Side-chain substitutions in a minibinder for a bacterial deaminase

The target is a bacterial CMP/dCMP-type deaminase domain-containing protein, used here with this sequence: MSRSALKDDVFLRMALELSRLGTCCRLKVGCVLLRADGGLASGGYNGALPGMAHCTPETCGPGMRCLHTSHAEENALGFCDGAVHTAYVTDEPCLTCTRALVRRGVRRVVFLRPYASIAEQERAEREGILAHFGVSWEHLDLHGQPTA

The starting design is a minibinder of 66 residues: GLSFEEAIELAKEEARKLSPEEQEKVREKFLRAFLAGVPISFDNDVDYSSPEERFPMLFAAIVALN

The target site includes a helix with hydrophobic residues (L6, V10, F11, M14, L18) set among charged ones (K7, D9, R13, E17, R20). It also takes in L40 on a loop, a strand from S42 to Y45, and F79 on another helix. All structures and binding effects described here are computed, not measured.

Each variant is built on the best design so far, called the baseline, and compared with it. The first baseline is the starting design, which cannot be placed on the target with any certainty.

The first variant combines E5V in the binder's first helix with F42Y and N44W in a loop, and is a weaker predicted binder than the baseline. It removes a charge and enlarges two loop side chains. Neither design has a reliable placement, so contacts cannot explain the loss.

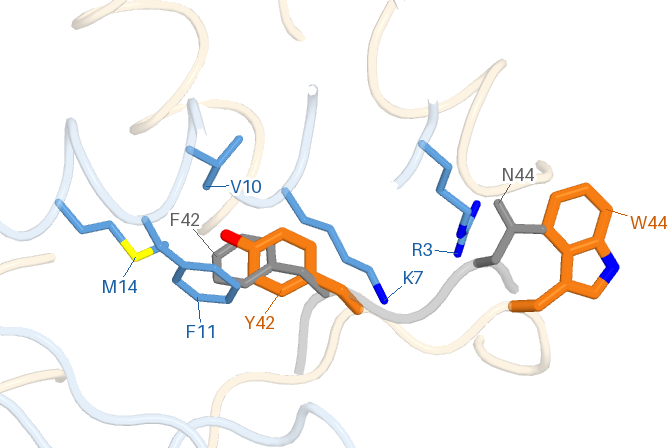
Binder F42Y and N44W near target K7, V10, F11 and M14, with old side chains in gray, new ones in orange and target residues in blue. These views use one predicted model apiece and draw its polar contacts as dashes; only those that persist from model to model count as bonds in the text.

With F4Y in the first helix, the binder is predicted to engage the target less well. The only addition is a hydroxyl, which suggests that this position prefers a nonpolar ring, though there are no dependable contacts to confirm it.

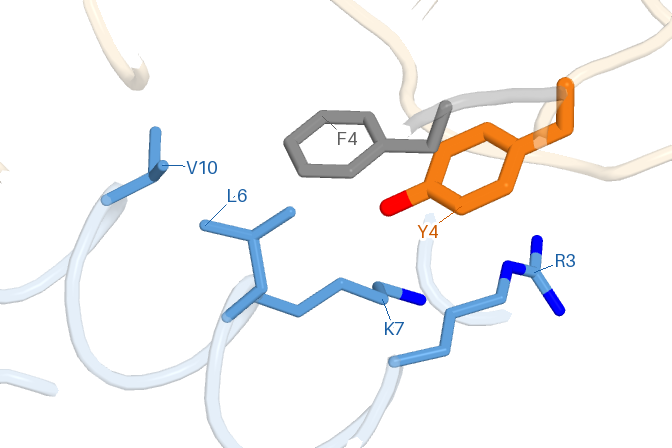
Binder F4Y with target R3, L6, K7 and V10.

After F34N in the binder's second helix, affinity is expected to fall. A large aromatic side chain becomes a small polar amide. Lost hydrophobic surface is a possible cause, but the binding geometry remains uncertain.

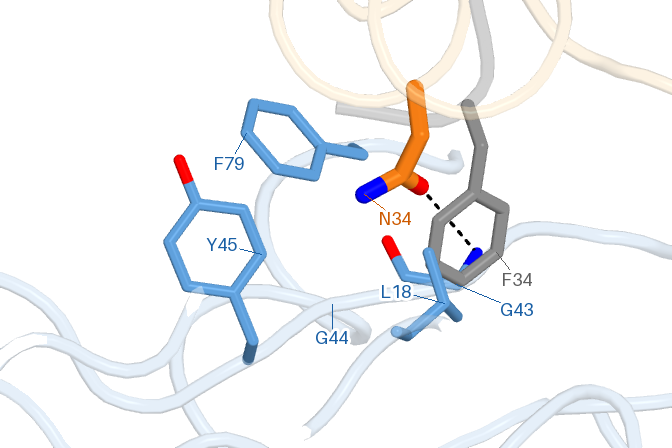
Binder F34N near target L18, G43, Y45 and F79, with the old binder overlaid on the new pose.

Together, F4N, F42L and A64L weaken the modelled complex. The binder loses aromatic rings from its first helix and loop while gaining bulk on its third helix. The three effects cannot be separated, and the placement is still unresolved.

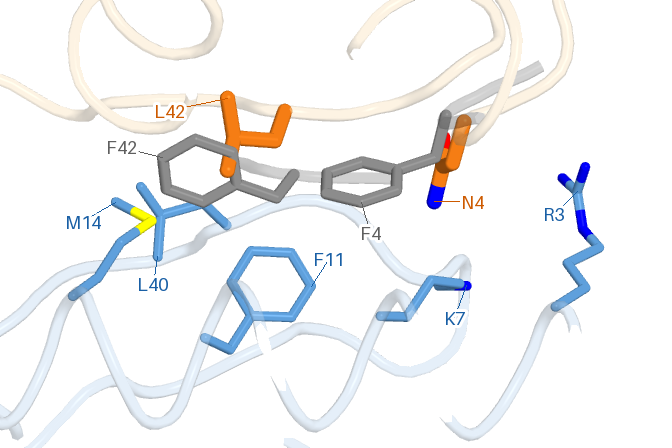
Binder F42L and F4N near target K7, F11, M14 and L40, with the old binder overlaid on the new pose.

The interface after F34S is predicted to be less stable. Serine, like asparagine, is small and polar. Even without trustworthy contacts, the two results hint that binder position 34 benefits from a large nonpolar group.

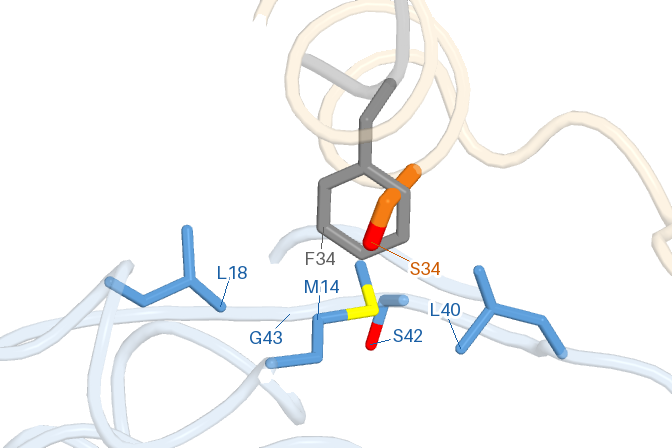
Binder F34S with target M14, L18, L40, S42 and G43.

Next come F4G, E24P and L35D, and predicted binding worsens. Glycine and proline tend to destabilize helices, and here they enter the binder's first and second, while aspartate puts a charge in place of a hydrophobic side chain. Any of these could contribute.

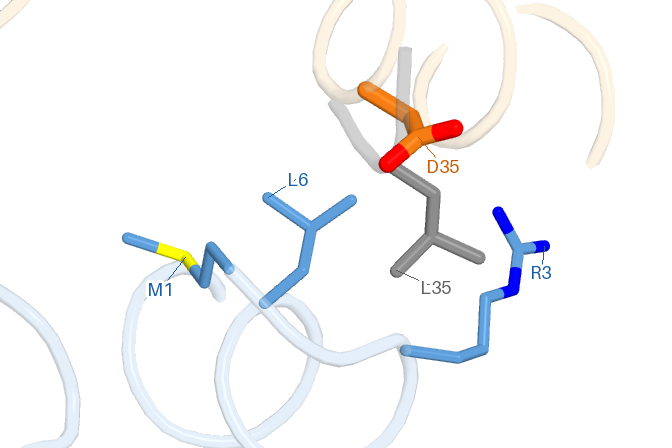
Binder L35D near target M1, R3 and L6, with the old binder overlaid on the new pose.

The variant with R27Y is a weaker predicted binder than the baseline. A flexible, positive side chain on its second helix gives way to a neutral ring. With no settled placement, the reason for the loss is unclear.

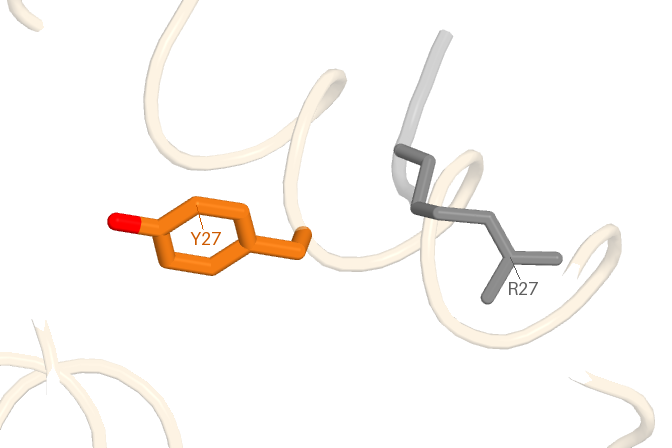
Binder R27Y, with the old binder overlaid on the new pose and no target residue close enough to draw.

With R27W, F34Y and F59N in place, modelled engagement of the target is poorer. The binder's second helix gains aromatic bulk and a hydroxyl, and its third loses a ring. There are again no reliable contacts to assign the blame.

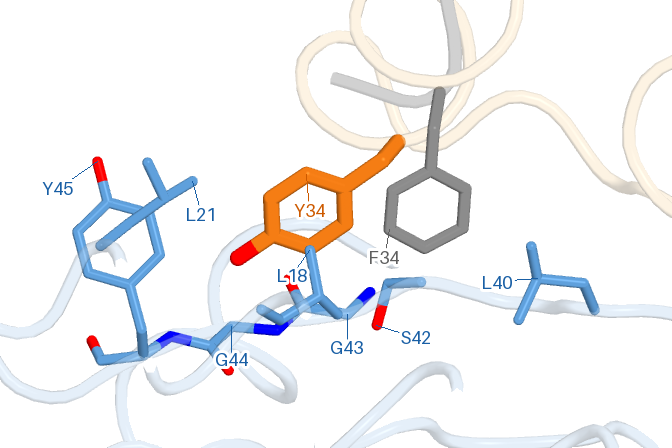
Binder F34Y with target L18, L21, L40 and S42 to Y45.

Given V63D in the binder's third helix, affinity is expected to decrease. Aspartate is costly to bury and forms helices poorly, and either property might matter. The starting design remains the baseline.

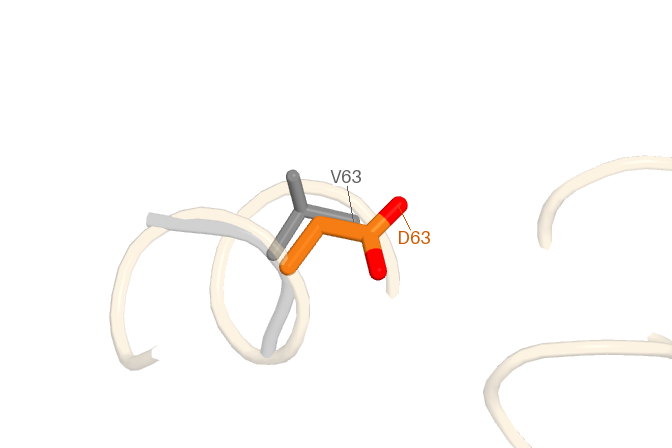
Binder V63D, with the old binder overlaid on the new pose and no target residue within drawing range.

With R27K, L35M and V63L, the modelled complex strengthens greatly, and this variant becomes the baseline. The binder now takes a well-defined position. Its K27 lies against target E17 and forms a salt bridge with it, although the positive charge of target R20 is also close. Binder M35 nestles against target L18, G43, Y45 and F79, while binder L63 rests on target R13, M14 and E17.

All three substitutions keep their chemical character while changing shape. Flexible methionine may adapt to an uneven hydrophobic patch, and leucine reaches farther than valine and suits a helix better. Because they arrive together, none can claim the gain alone.

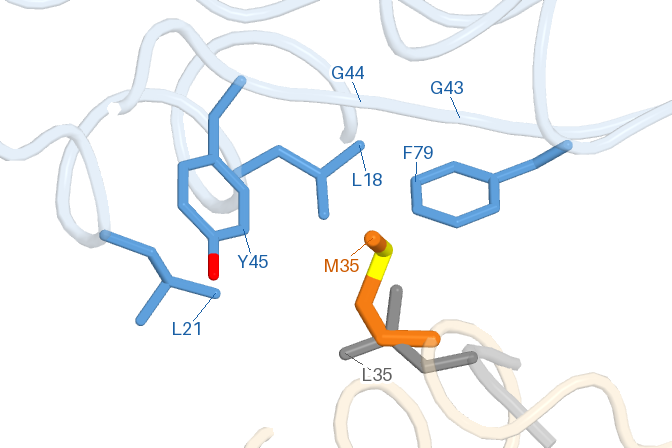
Binder L35M with target L18, L21, G43, G44, Y45 and F79.

After F4L, the predicted interface is far less stable. In the baseline, binder F4 sits against target L6 and K7, whereas the variant has no clear placement. Leucine is also hydrophobic, so the ring's size or flat shape probably matters. The earlier loss with tyrosine suggests that it should be nonpolar too.

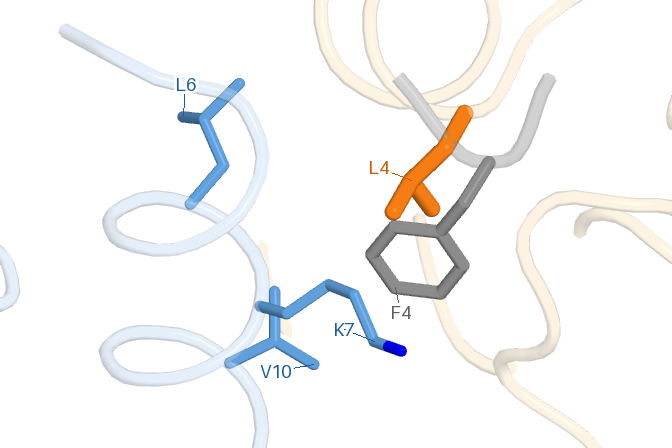
Binder F4L with target L6, K7 and V10.

For F42V, computed binding worsens sharply. Binder F42 reaches from its loop to target F11 and L40, and with valine the binder's position becomes uncertain. The shorter side chain may be unable to span those hydrophobic partners.

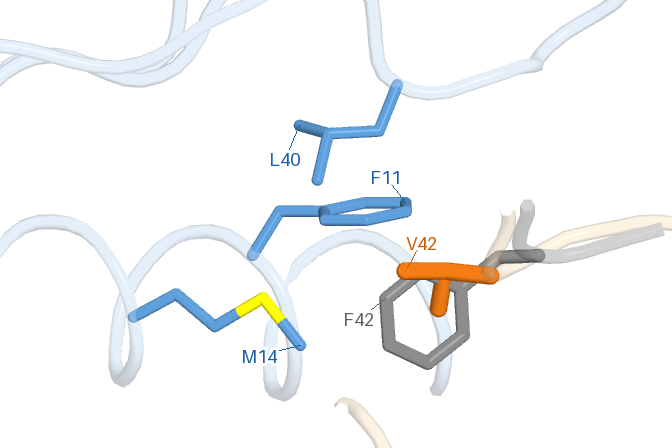
Binder F42V with target F11, M14 and L40.

The variant with F30V, F34Y and L63K is a much weaker predicted binder, with no dependable placement. All three original side chains touch target M14, and binder F34 also meets target L40, S42 and G43. Shrinking one, adding a hydroxyl to another and charging the third plausibly spoils the hydrophobic cluster around that methionine.

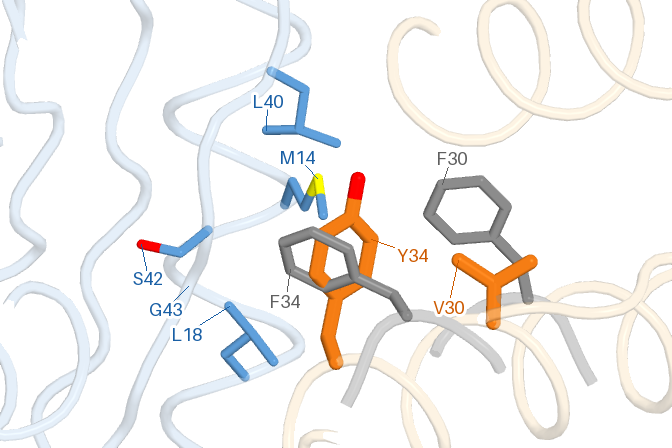
Binder F34Y and F30V near target M14, L18, L40, S42 and G43, with the variant overlaid on the earlier design's pose.

With E5K, F59M and L63Y in place, the binder is predicted to engage the target far worse. In the baseline, binder E5 hydrogen-bonds to target S4 and leans on target L6, while binder F59 and L63 both contact target M14. The variant loses its defined position, perhaps through the charge reversal, the reshaped packing or both.

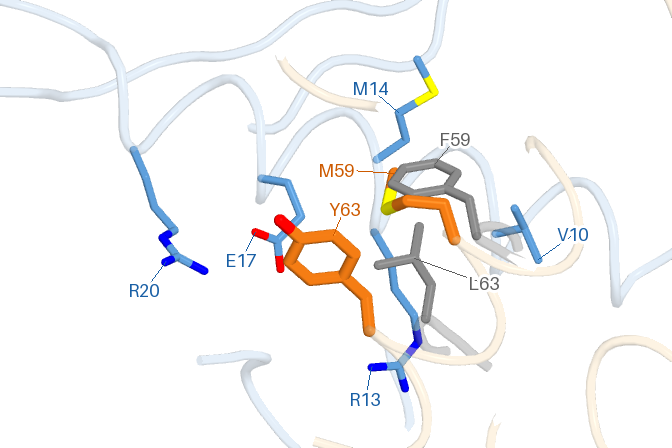
Binder L63Y and F59M near target V10, R13, M14 and E17, with the variant overlaid on the earlier design's pose.

Following F4E, F34Y and L63F, affinity is expected to drop steeply, and the placement is again unreliable. A charge replaces the ring beside target L6 and K7, and two side chains around target M14 grow. Binder position 4 is already known to be sensitive, so the loss cannot simply be pinned on crowding.

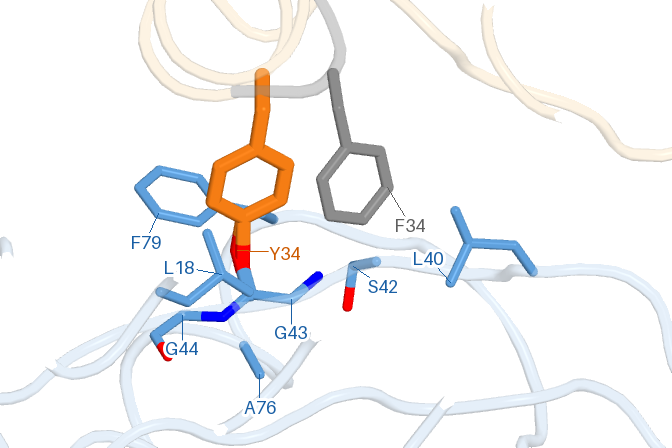
Binder F34Y with target L18, L40, S42, G43 and F79.

Combining I8V, R32E and I62Y weakens the modelled complex greatly and leaves its geometry uncertain. Binder I8 touches target L6, and valine offers less reach. Binder R32 and I62 have no consistent target partners, so any harm from changing them may be indirect, perhaps through the binder's own fold.

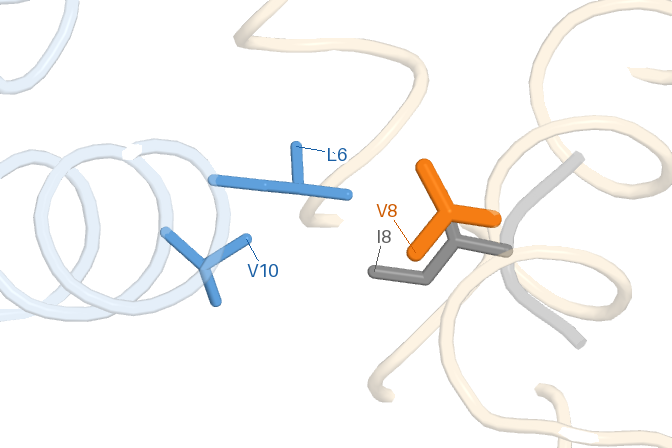
Binder I8V with target L6 and V10.

The interface after I40F is predicted to be more stable, and the substitution joins the baseline. This binder loop residue only grazes target L40, both before and after, so its own contacts do not explain the gain. Nearby, binder F42 gains a backbone hydrogen bond with target K7, suggesting that the larger ring helps settle the loop.

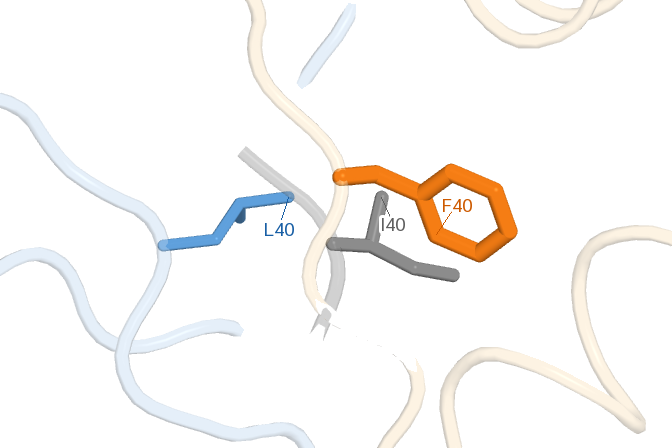
Binder I40F with target L40.

For A64L on its own, predicted binding improves, and this substitution is also kept. Alanine on the binder's third helix only brushes target L6 and D9, whereas leucine fits against both and against target V10, apparently filling spare room. Neighbouring binder L63 gains a backbone hydrogen bond with target R13. The same substitution lost earlier alongside F4N and F42L, on a different baseline, so a losing combination can contain a useful change.

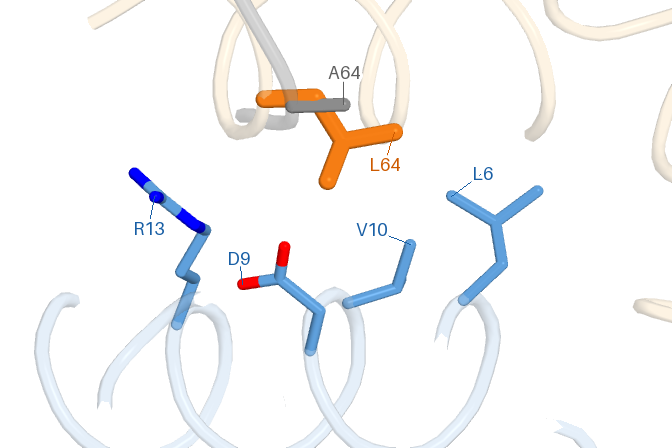
Binder A64L with target L6, D9, V10 and R13.

The best design carries R27K, L35M, I40F, V63L and A64L. It has a confidently modelled interface and is predicted to bind far better than the start.

Its sequence is: GLSFEEAIELAKEEARKLSPEEQEKVKEKFLRAFMAGVPFSFDNDVDYSSPEERFPMLFAAILLLN

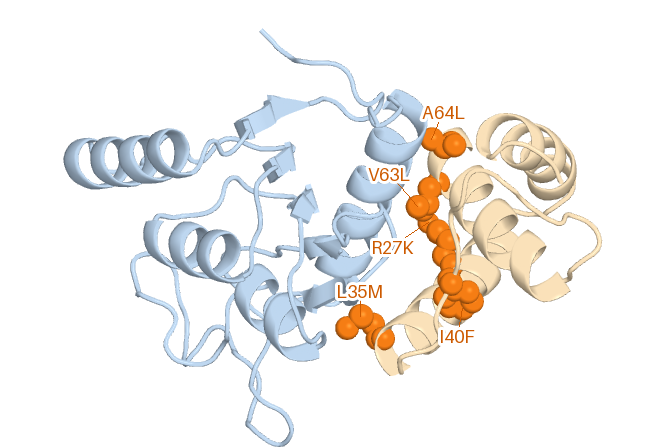
The final complex, with the target in pale blue, the binder in pale orange and side chains that differ from the start as orange spheres.

The predictions favor a broad hydrophobic binder face with a few polar partners. Binder F30, F34, F59 and L63 gather around target M14, while binder L31 and M35 cover target L18, with the methionine extending to target F79. Binder F4, I8 and L64 meet target L6. In the binder's loop, phenylalanine is favored at 42, against target F11 and L40, and at 40, probably as support. Among the polar contacts, binder K27 and E24 form salt bridges with target E17 and R20 respectively, and binder N44 hydrogen-bonds to target K7.

Single substitutions in the binder argue against leucine or tyrosine at 4, valine at 42, small polar residues at 34, tyrosine at 27 and aspartate at 63. Tyrosine at 34 and lysine or aromatics at 63 appear only in losing combinations, so the case against them is less direct. Overall, the predictions favor phenylalanines at 4, 34 and 42, with leucines at 63 and 64 lying along the target helix.